# Designing a minibinder against SinR

The target is the HTH-type transcriptional regulator SinR from Clostridium, possibly a single domain of it: MNISELGQNIKKVRDQKGWTLNKLKQESGVGYATLHDIENGKSQNLNSSNLEKVAKALDVTTNELLGIDVVEYTVIDLEETLDAVFQSDELELDGVLINSDEKEELKDLFAVAINNIRRRRRNK

The starting binder has 82 residues: SRRRLFRARARLEDDDGDTIEVVVETAETEPGILLLAIAARIAQLYAELADEDDEEAAEEGRQFLRSLRRFIERVRRRRRRQ

Computed backbone of the complex, before any changes:
């Protein structure tokens, strides 16, 4: 079976909405054959225009259809979390290991910002 | 299992529409993602201060994000080599 992750995700979200392929065609404006081919493995991709139309119709992002998870974190205790980050010997950004000098630069940058915020909140 | 791309976003915008935004996408370790989540929280806190008509706080927030953006671009340039 050679159904792309894109095809699998389109079918999954469409099924969750209870939609037929014809309903998706109607809502997205993308041709039935195009939708059928992506869901059934005859095609592996959609051009960007068709991808956006399908995502909009299904009320999801294009990243969700492509299988790209965007994870956003909420930090409650800034200093506790920052301490944990800088105690790690394997801090990486964009796949690049941060060396000792860069780590110190980050520490200073964040420390200045945190102290400024505390000072301003205390003075208010 | 599934391919994952973690994205952290820090943004600060003033009333004039000027915006500093740092977005990093990574399939990386938790420390890097947490660092950028901290940056986003700091930007949010500066924005809250700016909403209270603290112009110095607004400028400090923009300066923080510009410095972080320059740092990240330097790191990215090291990665692009060979």
């Amino acid at each position: 079976m050679n159904i792309s992750e894109l095809g699998q995700n389109i079918k999954k979200v469409r099924d969750q909405k209870g939609w037929t392929l014809n309903k998706l065609k109607q809502e997205s404006g993308v041709g039935y054959a195009t939708l059928h081919d992506i869901e059934n493995g005859k095609s592996q991709n959609l051009n960007s225009s068709n991808l956006e139309k399908v995502a909009k119709a299904l009320d999801v992002t294009t990243n969700e259809l492509l299988g790209i998870d965007v994870v956003e974190y909420t930090v409650i205790d800034l200093e506790e979390t920052l301490d944990a980050v800088f105690q790690s010997d394997e801090l990486e950004l964009d796949g690049v290991l941060i060396n000792s000098d860069e780590k110190e630069e980050l520490k200073d940058l964040f420390a200045v910002a945190i102290n400024n915020i505390r000072r301003r909140r205390r003075n208010k | 299992s599934r391919r994952r791309l973690f994205r952290a976003r820090a943004r600060l915008e003033d009333d004039d529409g000027d915006t500093i935004e740092v977005v990093v996408e990574t399939a990386e370790t938790e420390p890097g993602i947490l660092l950028l989540a901290i940056a986003a929280r700091i930007a949010q806190l500066y924005a809250e201060l700016a909403d209270e008509d603290d112009e110095e706080a607004a400028e400090e927030g923009r300066q923080f994000l510009r410095s972080l953006r320059r740092f990240i671009e330097r790191v990215r340039r090291r990665r692009r080599r060979q």

The site includes a target strand around Val71, a helix carrying Leu78 and Val85, a loop around Leu93, and a long helix running through Phe110 to Arg120. The binder meets it mainly with its first strand and two helices. All structures and effects on binding described here come from computation, not experiment. Each variant edits the binder and is compared with the baseline, the best design so far.

## The helical face and its edges

What does Ile38Trp do in the binder's first helix?

Prediction: It is expected to reduce affinity. Isoleucine rests against target Val75, Thr81, Leu82 and Phe110; tryptophan keeps these and adds Leu78. Binder Leu36 loses target Leu93, so the bulky ring may shift the helix.

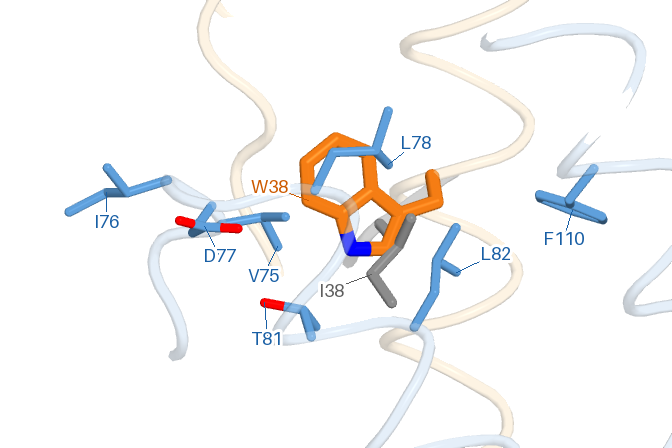
Ile38Trp near target Leu78, Leu82 and Phe110, with the old side chain gray, the new one orange and target residues blue. These views use one predicted model apiece and draw its polar contacts as dashes; only those that persist from model to model count as bonds in the text.

How does Leu5Phe+Arg7Lys affect the first strand?

Prediction: The pair is predicted to be harmless, but is not kept. Leucine packs against target Ile68 and arginine against Val70, whereas their replacements only graze Asp69 and Val70. That packing seems to matter little.

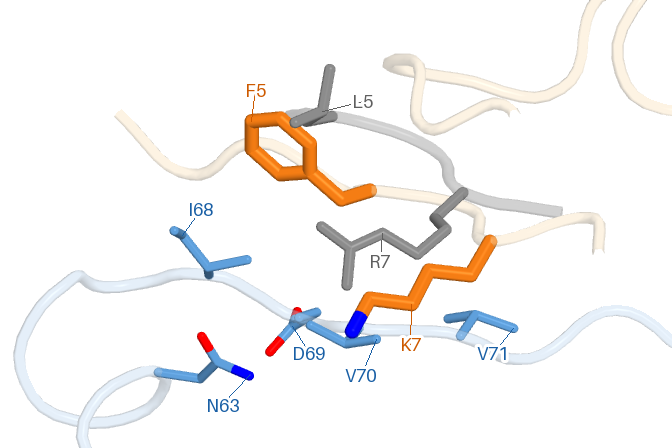
Leu5Phe+Arg7Lys beside target Ile68, Asp69 and Val70.

What follows from Glu60Lys+Leu68Ser in the second helix?

Prediction: The modelled interface deteriorates sharply, and the variant cannot be placed reliably. In the baseline, Glu60 forms salt bridges with target Arg119 and Arg120, and Leu68 lies against target Leu109. Charge repulsion and lost hydrophobic packing are both plausible causes, but cannot be separated.

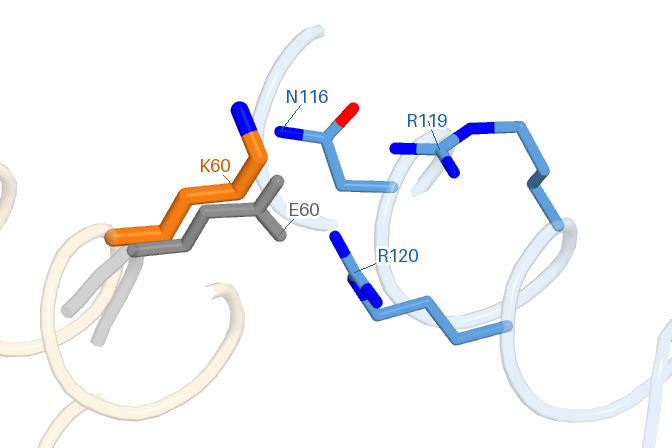
Glu60Lys, overlaid on the baseline pose, near target Asn116, Arg119 and Arg120.

What about Leu35Val+Arg79Gln, with an edit in each helix?

Prediction: Expected affinity holds steady, and the baseline stays. Valine gives up target Val85 and Phe86, gains Leu91, and retains Leu93, Leu106 and Phe110. Glutamine loses arginine's hydrogen bond to the target Asp94 backbone but still touches Val96.

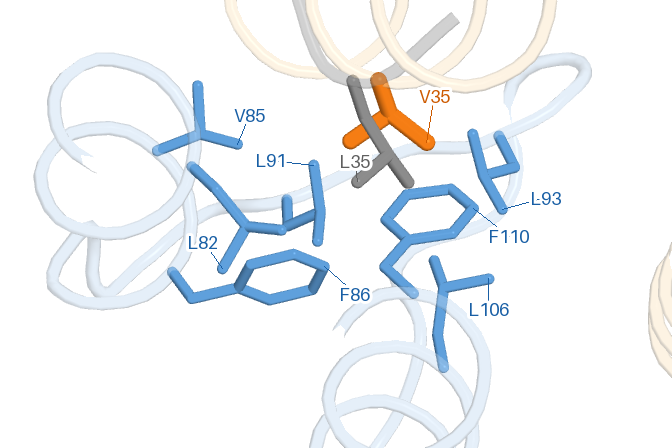
Leu35Val among target Val85, Phe86, Leu91 and Phe110.

## Around the target's loop and strand

Does Val24Leu, in the second strand, matter?

Prediction: It is predicted to be neutral and is set aside. Valine merely brushes target Asp94, while the longer leucine reaches Leu93. An added contact need not bring a gain.

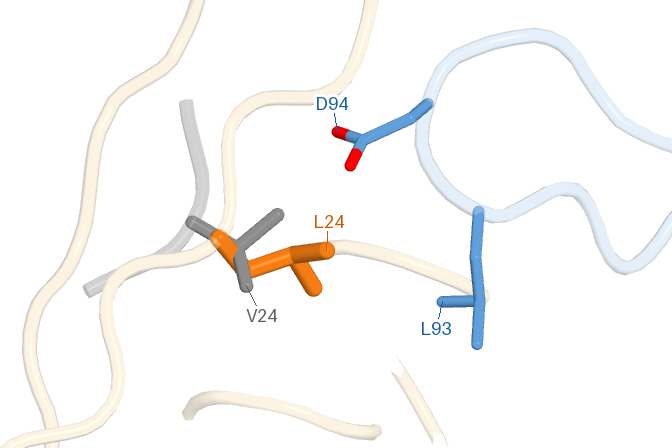
Val24Leu near target Leu93 and Asp94.

What happens with Phe71Arg in the second helix?

Prediction: The modelled interface fares about the same, so phenylalanine stays. Its ring touches target Leu93, Ile98, Glu102, Glu105 and Leu106. Arginine keeps only Glu105 and Leu106, but a new salt bridge to Glu105 may compensate.

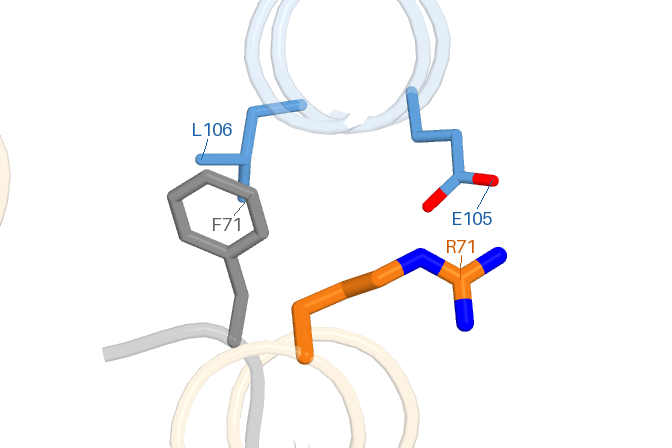
Phe71Arg beside target Glu105 and Leu106, with the baseline overlaid on the new pose.

How does Arg3Lys, early in the first strand, fare?

Prediction: It is predicted to be harmless, without displacing the baseline. Arginine skims target Gly67 and Asp69; lysine hydrogen-bonds to Asp69 backbone to backbone, an interaction that requires no particular side chain.

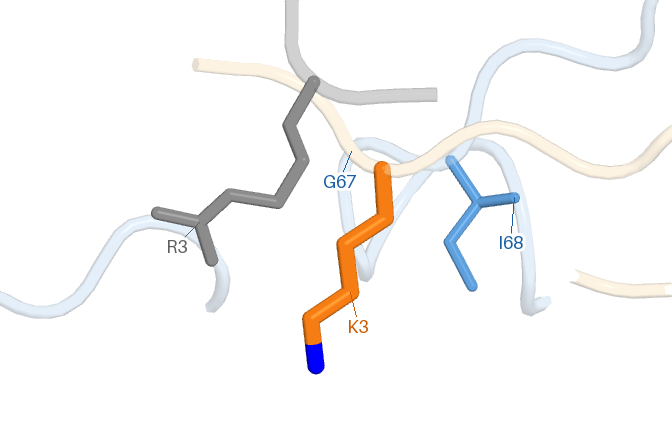
Arg3Lys near target Gly67 and Ile68.

What is the effect of Gly32Met, near the start of the first helix?

Prediction: It is expected to enhance affinity and becomes the baseline. Glycine hardly reaches target Leu91, Glu92 and Leu93, whereas methionine packs against them all, probably filling a gap with its flexible, nonpolar chain. Target Leu93 also gains binder Ile72 as a partner while losing Leu36 and Phe71.

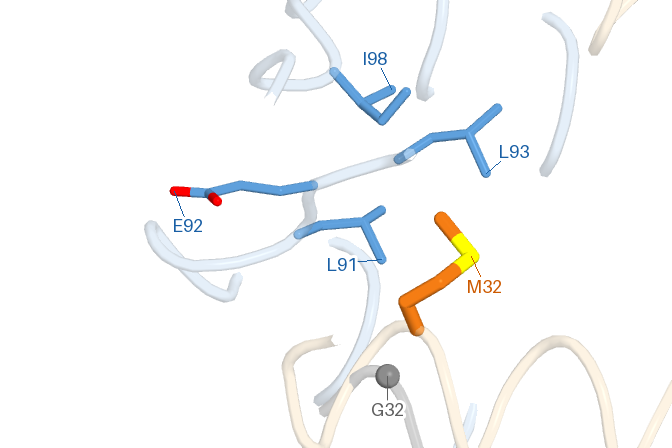
Gly32Met against target Leu91, Glu92 and Leu93.

With Met32 in place, what does Ala10Thr do in the first strand?

Prediction: Expected affinity barely moves, and alanine stays. Alanine lightly touches target Val75 and Leu78; threonine settles against Val75, apparently too small a change to count.

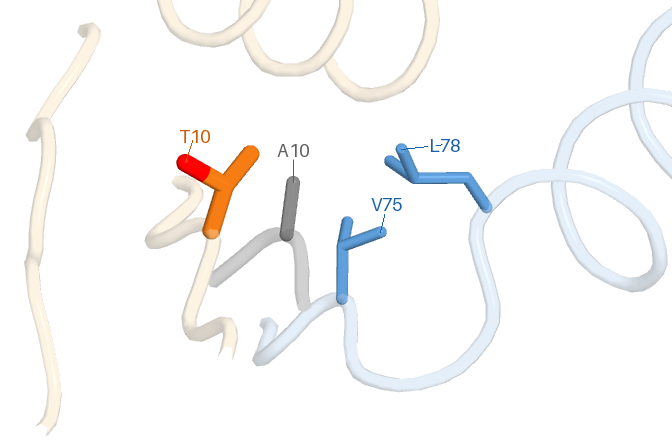
Ala10Thr near target Val75 and Leu78.

## Along the binder's first helix

How does the interface respond to Pro31Leu?

Prediction: The modelled interface deteriorates. Proline nestles against target Ser88, Glu90 and Leu91, while leucine only grazes Val85, Ser88 and Leu91. The compact ring, which suits a helix's first turn, probably fits this loop more closely.

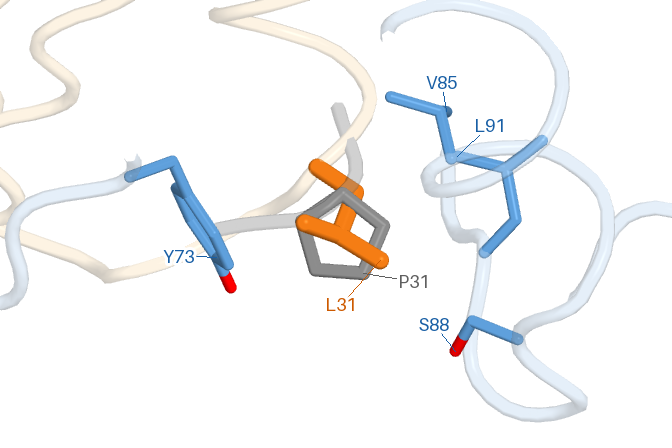
Pro31Leu near target Val85, Ser88 and Leu91, with the baseline overlaid on the new pose.

What comes of Ile38Leu+Ile42Val?

Prediction: The pair is expected to reduce affinity. Leu38 retains target Leu78, Leu82 and Phe110 and adds Thr81, but the shorter Val42 loses isoleucine's close packing on Phe110 and Ala113. A gap there is plausible, though neither edit is isolated.

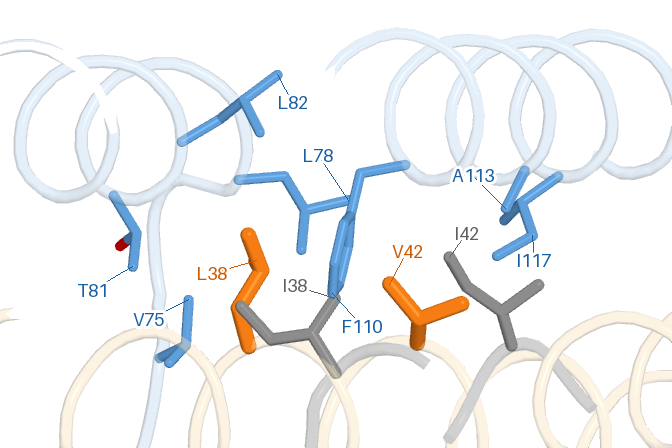
Ile38Leu+Ile42Val facing target Leu78, Leu82, Phe110 and Ala113.

And Ile42Trp on its own?

Prediction: It is predicted to be very harmful. Tryptophan leaves target Phe110 and Ala113 for Leu78 and Ile117, and binder Pro31, Leu34 and Ile38 all lose contacts. The ring seems too large for isoleucine's place, and the loss comes despite a new salt bridge from binder Asp14 to target Arg121.

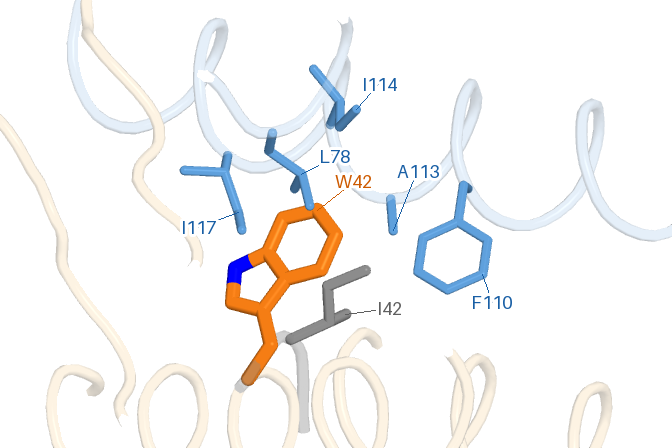
Ile42Trp among target Leu78, Phe110, Ala113 and Ile117.

What does Leu34Val change?

Prediction: The modelled interface deteriorates. Leucine spans target Tyr73 and Val85, while valine scarcely reaches Val85. Shorter reach is the likely cause, and valine's branching also suits helices less well.

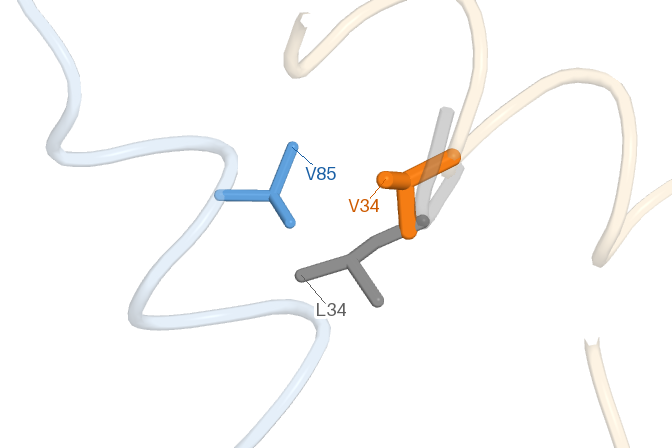
Leu34Val beside target Val85, with the baseline overlaid on the new pose.

## Across both helices and the strands

How does Phe64Trp+Arg76Phe fare in the second helix?

Prediction: It is predicted to be harmful. Tryptophan preserves packing on target Leu109, Phe110 and Ala113 and adds a hydrogen bond to the Leu109 backbone. Phe76 trades a salt bridge with target Asp94 for simple packing, though binder Arg79 now pairs with that acid. The contacts do not reveal which edit is responsible.

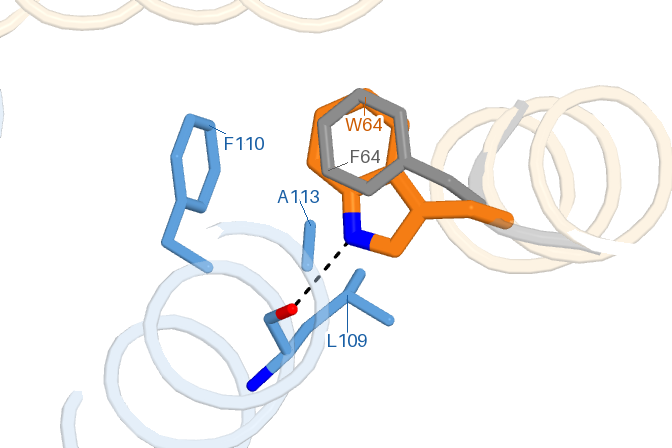
Phe64Trp against target Leu109, Phe110 and Ala113.

What results from Glu21Ala+Leu35Phe?

Prediction: The pair is expected to reduce affinity greatly. Binder position 21, in the second strand, makes no lasting target contact either way. Phe35 keeps target Phe110 but exchanges Val85 and Phe86 for Leu106, and binder Pro31 loses target Leu91. Since the earlier Val35 variant also loses Val85 and Phe86 without penalty, crowding is the likelier explanation, although Glu21Ala could affect the binder's fold.

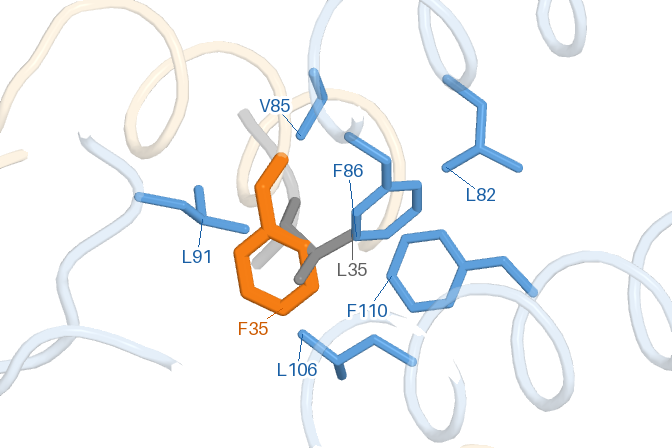
Leu35Phe among target Val85, Phe86, Leu106 and Phe110.

What does Tyr46Phe+Ile72Leu do, with one edit per helix?

Prediction: The modelled interface improves, and both edits join the baseline. Phe46 loses tyrosine's hydrogen bond to the target Ala113 backbone but packs on Asn116 as well as Ala113 and Ile117. Leu72, like isoleucine, touches target Leu93. Binder Glu60 hydrogen-bonds to target Asn116 and loses its Arg119 salt bridge, while binder Glu13 gains one with target Arg118. Neither edit can be credited alone.

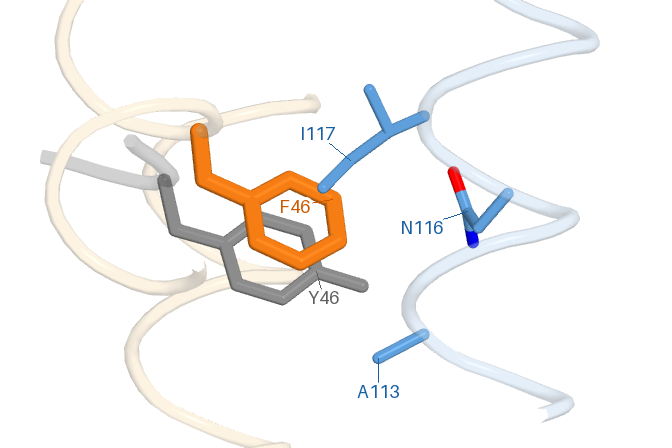
Tyr46Phe beside target Ala113, Asn116 and Ile117.

On this baseline, what about Phe6Tyr+Ile38Val?

Prediction: The pair is predicted to be neutral and is not adopted. Tyr6 touches target Asp69 in place of Val71 and Tyr73. Val38 keeps isoleucine's contacts with target Leu78, Thr81, Leu82 and Phe110, suggesting that a smaller branched side chain suffices there.

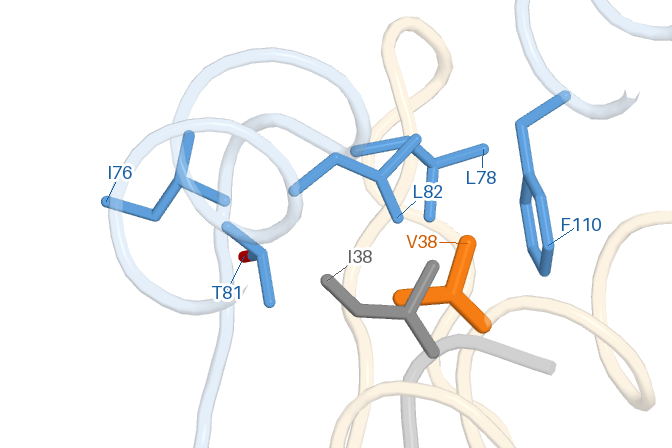
Ile38Val among target Leu78, Thr81, Leu82 and Phe110.

## The whole interface

The best design carries Gly32Met+Tyr46Phe+Ile72Leu. Its interface is confidently modelled, and it is expected to bind much better than the starting binder: SRRRLFRARARLEDDDGDTIEVVVETAETEPMILLLAIAARIAQLFAELADEDDEEAAEEGRQFLRSLRRFLERVRRRRRRQ

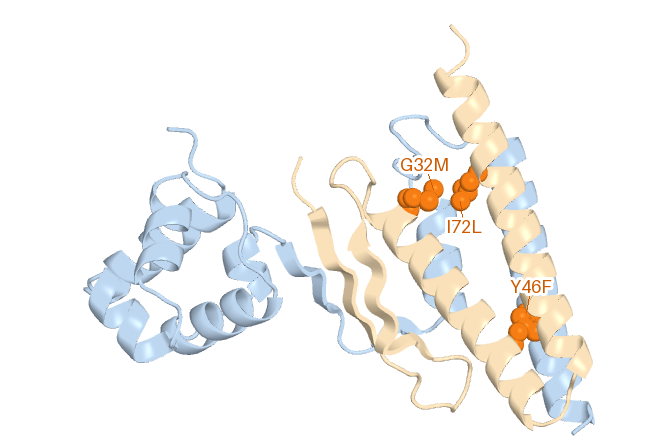
The final complex, with the target pale blue, the binder pale orange and the side chains that differ from the start shown as orange spheres.

The predictions favor a closely fitted aliphatic core around target Phe110: leucine at binder position 35 and isoleucine at 38 and 42, with valine tolerated at 35 and 38 in paired edits. Every variant placing an aromatic ring at these positions fares worse. Nearby, they favor compact Pro31 and the longer Met32 against the target's loop, and Leu34 reaching target Tyr73 and Val85.

Binder Phe46 and Leu72 are favored as a pair, and Phe64 and Leu68 cover target Leu109 and Phe110. At the rim, the models pair acidic binder residues 54, 56 and 60 with target Arg120, and binder Arg76 with target Asp94. The first strand pairs with the target through its backbone and tolerates the side-chain swaps tried.

The predictions argue against overfilling the core, shortening Leu34, replacing Pro31 with leucine, or combining a positive charge at binder position 60 with a small polar residue at 68.